# Designing a minibinder against a polymerase nucleotidyl transferase domain

The target is a polymerase nucleotidyl transferase domain-containing protein from Candidatus Glassbacteria.

Target: MDNRIKRVLAELKVKLTQQYGARLQGVYLFGSYARNEADEESDVDILVVLDRVESYSEAINRSSEAISEISLKYGLTISRVFSTDKQWREDPTLFFLNVREEAIPV

Starting binder: MKSKVEQIKEKFLDIVGDKLSEELIEKVKEVFEEYSDEEIEEDVDELVEDLLEVIKENGSLSSEVIKEAKFVLYFVSSEVLNQ

This is the structural model for those sequences.
Amino acid sequence: MDNRIKRVLAELKVKLTQQYGARLQGVYLFGSYARNEADEESDVDILVVLDRVESYSEAINRSSEAISEISLKYGLTISRVFSTDKQWREDPTLFFLNVREEAIPV
Amino acid sequence: MKSKVEQIKEKFLDIVGDKLSEELIEKVKEVFEEYSDEEIEEDVDELVEDLLEVIKENGSLSSEVIKEAKFVLYFVSSEVLNQ
Repeated sequence: MDNRIKRVLAELKVKLTQQYGARLQGVYLFGSYARNEADEESDVDILVVLDRVESYSEAINRSSEAISEISLKYGLTISRVFSTDKQWREDPTLFFLNVREEAIPV
Repeated sequence: MKSKVEQIKEKFLDIVGDKLSEELIEKVKEVFEEYSDEEIEEDVDELVEDLLEVIKENGSLSSEVIKEAKFVLYFVSSEVLNQ
């Protein structure tokens, strides 16, 4: 994994921990960067696992400023998906099956 | 009372509907009408792919909005189908 991406992930973990506190159950890298298939146009895709998600919009909005700051600092697009711990562990869709197969803990 | 298809549609549009044109919202609703609860319980991925195809054909939406729609679809589908 590129040292630049490692720095991005480290900063993301700090900011997401600050924004979500005890709600944060885990942060995982997935997608092309996790598969070592990324190019210059690729998003940094992260899964943010929370103990519960009562409002998906609130979850998005809580981290938007932090995501934008890191994205601008490193010149990268960062995309985030939220899930509950139950979804992360048990959801049978192809999306979650693929994410669980390739995910790298942050 | 409400079907699972209807629940997923309502939750999806509640989260992302204000980013979609009314014309696109109607196309999205038409896709949902093609599915039964039984079909999505067996393979929700087909519904999601059909919805994303319709959303992607709208040339005015950013890649970020399209990706958000994808993630929201999987979140709300899981919430309805596995809860």

All structures and outcomes here are computed predictions, untested by experiment.

## Design 1

Q: Binder Phe71 rests against target Phe30, Ser79, Arg80, Val81 and Phe95, while binder Glu79 grazes target Val53 and Gln87. Do F71N and E79Y make a better or a worse binder?

A: A far worse one is predicted, with no reliable placement on the target. Losing the ring's packing is the likely cause, though neither substitution is isolated.

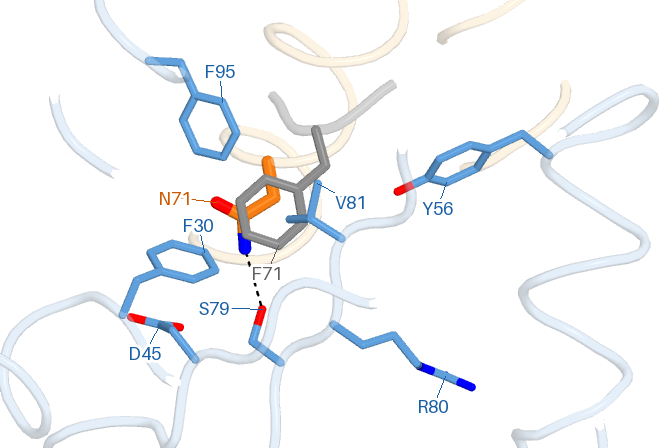
F71N near target Phe30, Val81 and Phe95, with the old side chain gray, the new one orange and target residues blue. Throughout, dashed lines are the polar contacts of just the one model drawn; only those that persist from model to model count as bonds in the text.

## Design 2

Q: Binder Phe75 lies against target Val53, Tyr56, Ser83 and Gln87, one helical turn from the binder's Phe71. Do F71N and F75L make a better binder?

A: No, the prediction is far worse, and docking becomes uncertain. Removing both rings probably sacrifices too much packing.

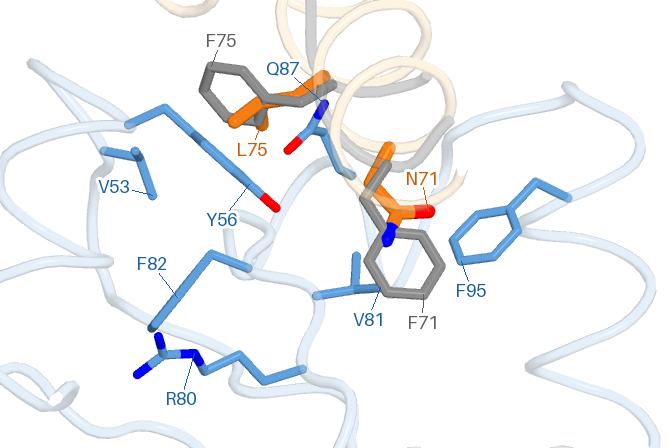
F75L and F71N near target Tyr56, Val81 and Phe95.

## Design 3

Q: Binder Asp45 hydrogen-bonds to the backbone of target Leu94, and binder Val72 touches target Tyr56. Do D45V and V72Y help the binder stick?

A: No, predicted binding falls sharply, without a dependable pose. Valine's side chain cannot hydrogen-bond, and tyrosine may crowd the interface.

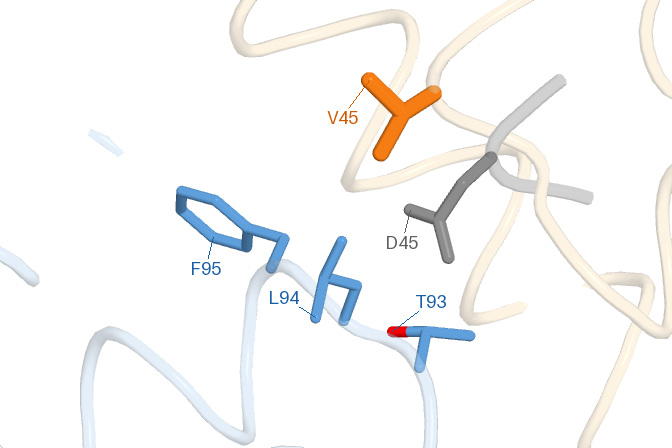
D45V near target Thr93, Leu94 and Phe95.

## Design 4

Q: Binder Lys67 forms salt bridges with target Asp43 and Asp45, and binder Glu68 touches target Ile60. Are K67R and E68Q, with F71H, predicted to strengthen or weaken binding?

A: To weaken it. Arg67 bridges only to target Asp43, Gln68 scarcely reaches Ile60, and His71 keeps just target Val81 and Phe95. Reduced charge pairing and packing may both contribute.

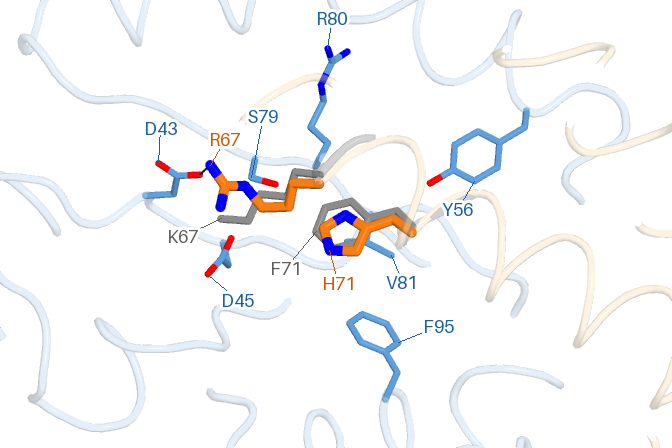
F71H and K67R near target Asp43, Asp45, Val81 and Phe95.

## Design 5

Q: Binder Phe71 covers the target strand around Val81, while binder Gln83 brushes target Lys86. Do F71L and Q83N leave the binder better or worse?

A: Far worse in the prediction, with no convincing complex. Leucine is hydrophobic too, so this site may also need a ring's flat shape, although Q83N could contribute.

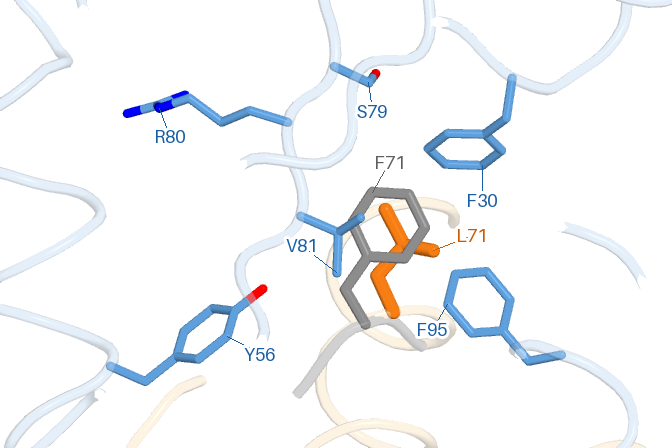
F71L near target Phe30, Val81 and Phe95.

## Design 6

Q: Binder Ile15 skims target Tyr56 and Ser57, Tyr74 leans on target Thr93 and Phe95, and Ser78 hydrogen-bonds to target Gln87 and Asp91. Do I15T, Y74Q and S78N improve the binder?

A: No, it is predicted to be much worse and cannot be placed reliably. Lost aromatic packing or disturbed hydrogen bonds could explain this.

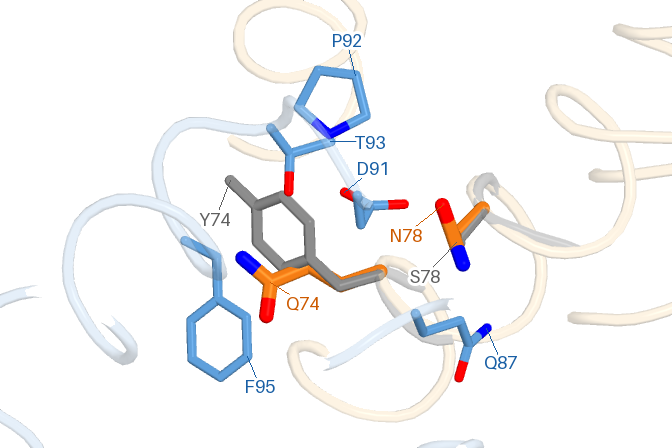
S78N and Y74Q, overlaid on the baseline pose, near target Gln87, Asp91 and Phe95.

## Design 7

Q: Does F71E alone, replacing the binder ring beside target Phe30 and Val81, tighten binding?

A: No, modelled binding is far worse, with no clear pose. A carboxylate probably suits this largely hydrophobic site poorly, especially with target Asp45 nearby.

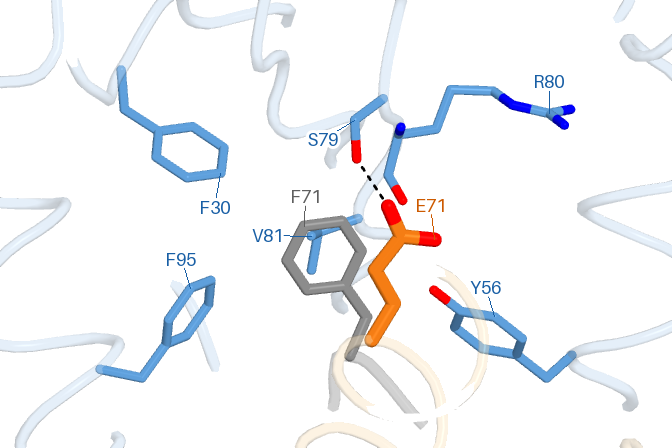
F71E near target Phe30, Val81 and Phe95.

## Design 8

Q: Binder Glu64 just reaches target Thr77, and Phe75 covers the patch around target Tyr56. Should E64S and F75A strengthen or weaken binding?

A: They are predicted to strengthen it, and both enter the baseline. Ala75 keeps the Tyr56 contact and a backbone hydrogen bond with target Gln87. Ser64 has no stable partner, and binder Glu68 leaves target Ile60. These contacts do not explain the gain, though removing a negative charge near the target's aspartates may help.

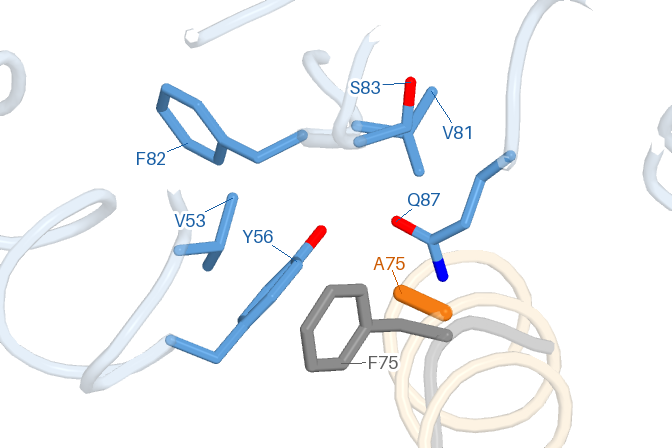
F75A near target Val53, Tyr56 and Gln87.

## Design 9

Q: Binder Phe12 has no lasting target contact, while Val72 and Ala75 touch target Tyr56. Do F12W, V72P and A75F yield a better or a worse binder?

A: A better one is predicted, and it becomes the baseline. Phe75 regains target Val53, Ser83 and Gln87 as packing partners, Pro72 keeps Tyr56, and Trp12 stays unengaged. Binder Asn82 gains target Pro92, while Phe71 loses target Phe95 and Tyr74 loses target Thr93. The restored ring plausibly helps, but its share is unknown.

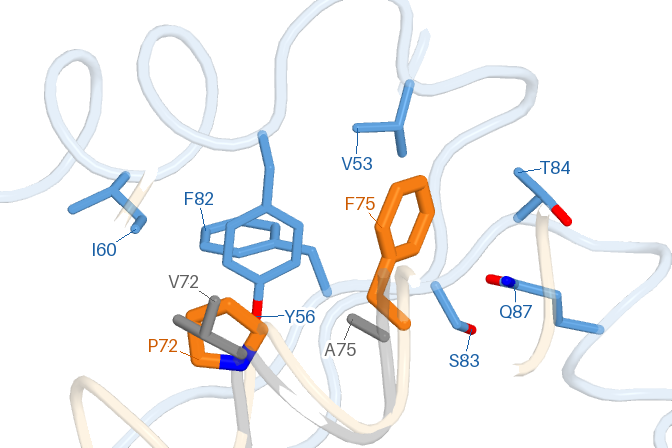
A75F and V72P near target Val53, Tyr56 and Gln87.

## Design 10

Q: Binder Asp45 holds target Leu94, Lys67 pairs with the target's aspartates, and Phe75 meets target Tyr56. Do D45E, K67M and F75M make a better binder?

A: No, a far worse one is predicted, with uncertain docking. Methionine supplies neither a charge nor a ring, and glutamate's extra length may misplace a hydrogen bond.

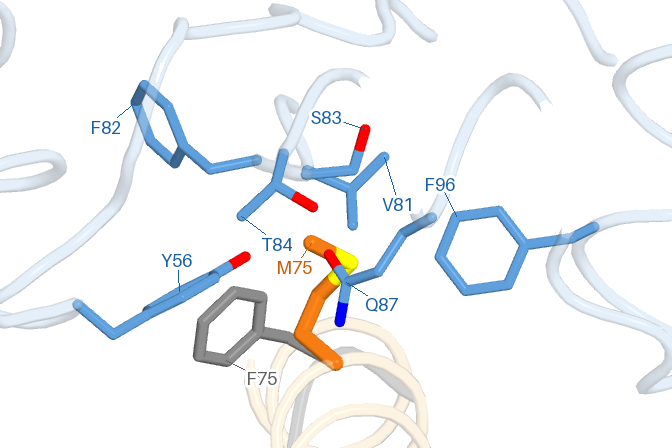
F75M, overlaid on the baseline pose, near target Tyr56, Ser83 and Gln87.

## Design 11

Q: Does F75E alone, replacing the binder ring against target Val53 and Tyr56, improve the grip?

A: No, predicted binding drops steeply, and no trustworthy pose remains. Since alanine is tolerated in design 8, burying a charge probably costs more than simply losing the ring.

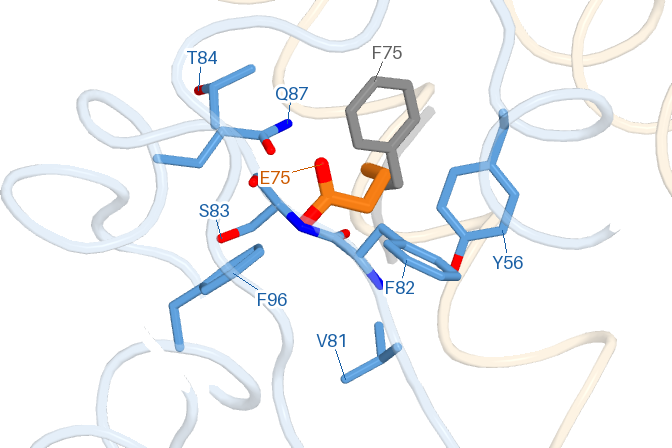
F75E, overlaid on the baseline pose, near target Tyr56, Val81 and Gln87.

## Design 12

Q: Binder Phe71 now contacts target Phe30, Ser79, Arg80 and Val81. Is F71Y predicted to strengthen or weaken binding?

A: To strengthen it, so Tyr71 joins the baseline. It sits against target Phe30, Val81 and Phe95 and hydrogen-bonds to target Asp45, giving up Ser79 and Arg80. Tyrosine likely fits because its ring covers the hydrophobic surface while its hydroxyl reaches the neighboring carboxylate.

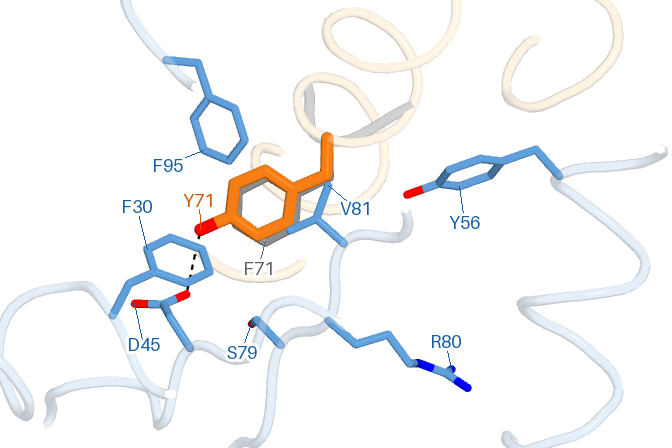
F71Y near target Phe30, Asp45, Val81 and Phe95.

## Design 13

Q: Binder Glu46, Asn58 and Val65 make no persistent target contacts. Do E46A, N58D and V65Q leave the binder better or worse?

A: Better, by prediction, and all three enter the baseline. The new residues also lack steady target partners, so direct contacts do not explain the improvement.

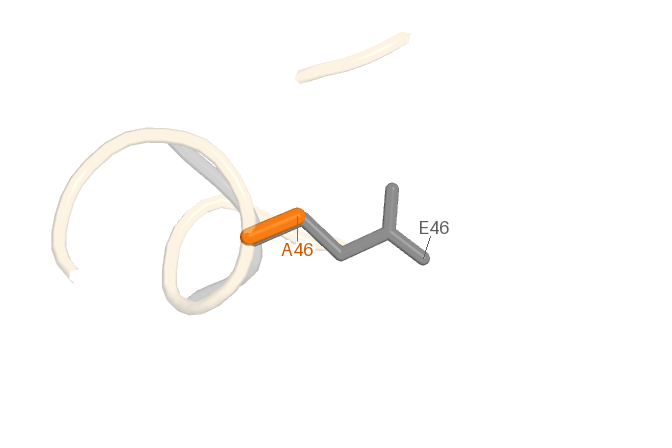
E46A, with no target residue close enough to draw.

## Design 14

Q: Binder Glu33, Leu61 and Glu68 have no consistent hold on the target. Do E33D, L61H and E68A improve the binder?

A: No, it is predicted to be worse. The replacements remain unengaged, but binder Phe75 loses target Ser83, perhaps through an indirect shift in the binder's shape.

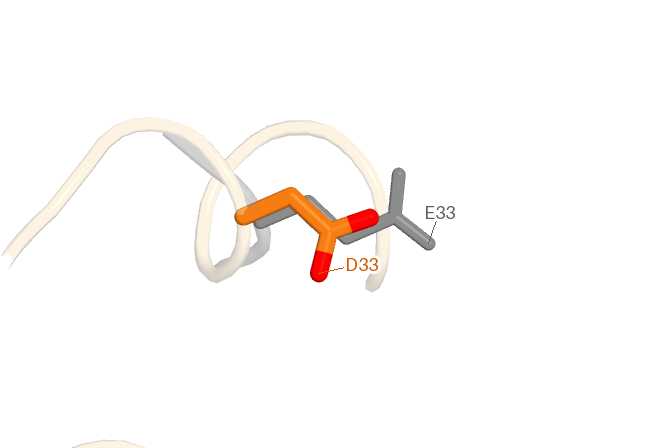
E33D, with no target residue close enough to draw.

## Design 15

Q: Binder Ile15 and Phe75 both lean on target Tyr56, and Glu79 brushes target Val53 and Gln87. Do I15L, F75L and E79L help the binder stick?

A: No, computed binding is much worse, without a credible pose. Branched leucine may fit poorly where a flat ring or small alanine is accepted, though any of the three could be responsible.

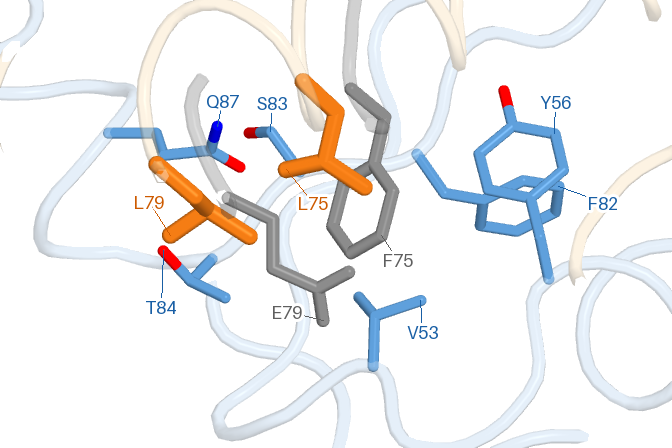
F75L and E79L near target Val53, Tyr56 and Gln87.

## Design 16

Q: Binder Tyr71 and Tyr74 share target Phe95, while Phe75 covers target Tyr56. Should Y71D, Y74V and F75T strengthen or weaken binding?

A: They are predicted to weaken it greatly, leaving the pose unresolved. Removing three rings probably dismantles the interface's hydrophobic center.

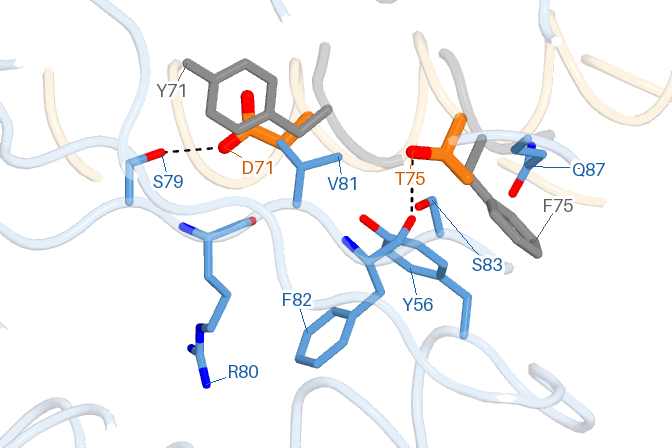
F75T and Y71D near target Tyr56, Val81 and Gln87.

## Design 17

Q: Binder Asp45 hydrogen-bonds to target Leu94, Lys67 pairs with target Asp43 and Asp45, and Ser78 bonds to target Gln87 and Asp91. Do D45N, K67Q and S78A give a better or a worse binder?

A: A far worse one is predicted. Asn45 and Gln67 only graze their former partners, and Ala78 merely rests against Gln87. The lost hydrogen bonds and salt bridges apparently matter as a group, even with every ring retained.

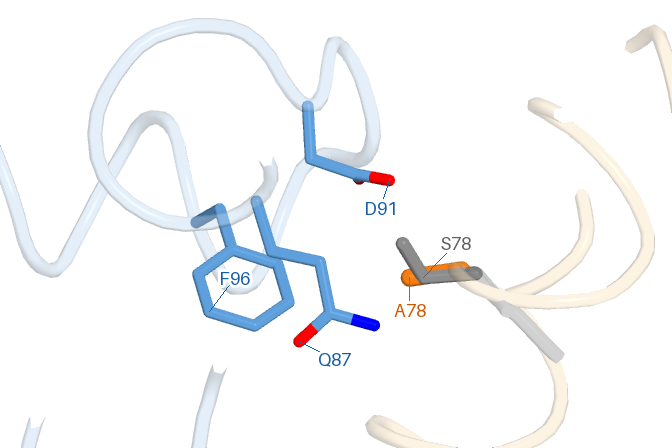
S78A near target Gln87, Asp91 and Phe96.

## What this target wants

Design 13 is the best overall and is predicted to be far better than the start. It carries F12W, E46A, N58D, E64S, V65Q, F71Y and V72P.

Final binder: MKSKVEQIKEKWLDIVGDKLSEELIEKVKEVFEEYSDEEIEEDVDALVEDLLEVIKEDGSLSSSQIKEAKYPLYFVSSEVLNQ

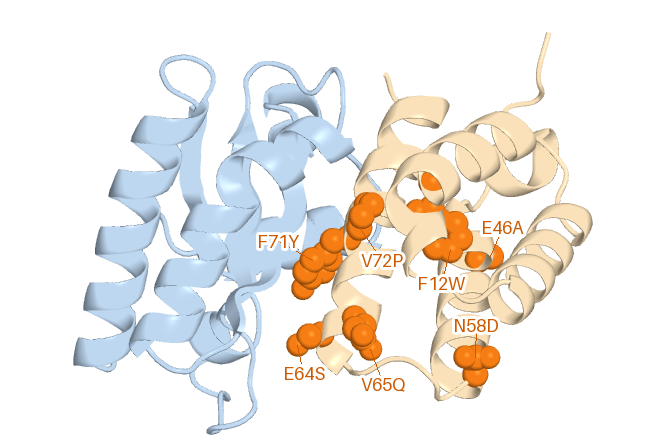
The final complex, with the target pale blue, the binder pale orange and side chains that differ from the start as orange spheres.

The predictions favor an aromatic center on the binder's fifth helix. Tyr71 covers target Phe30, Val81 and Phe95 and bonds to target Asp45, and it is the only improvement shown in isolation. Phe75 covers target Val53, Tyr56, Ser83 and Gln87. Tyr74 adds packing against target Phe95, as Pro72 and Ile15 do against target Tyr56.

Around that center, they favor matched polar groups on the binder: positive Lys67 for target Asp43 and Asp45, small Ser78 for target Gln87 and Asp91, and Asp45 for the backbone of target Leu94. In the final complex, binder Ser64 and Asn82 also hydrogen-bond to target Asp43 and Asp91, respectively.

They disfavor negative charge at binder positions 71 and 75, and stripping several polar contacts at once. Every design lacking phenylalanine or tyrosine at 71 fares worse. Position 75 tolerates alanine, whereas leucine, methionine and threonine appear there only in losing combinations, so their individual effects remain uncertain.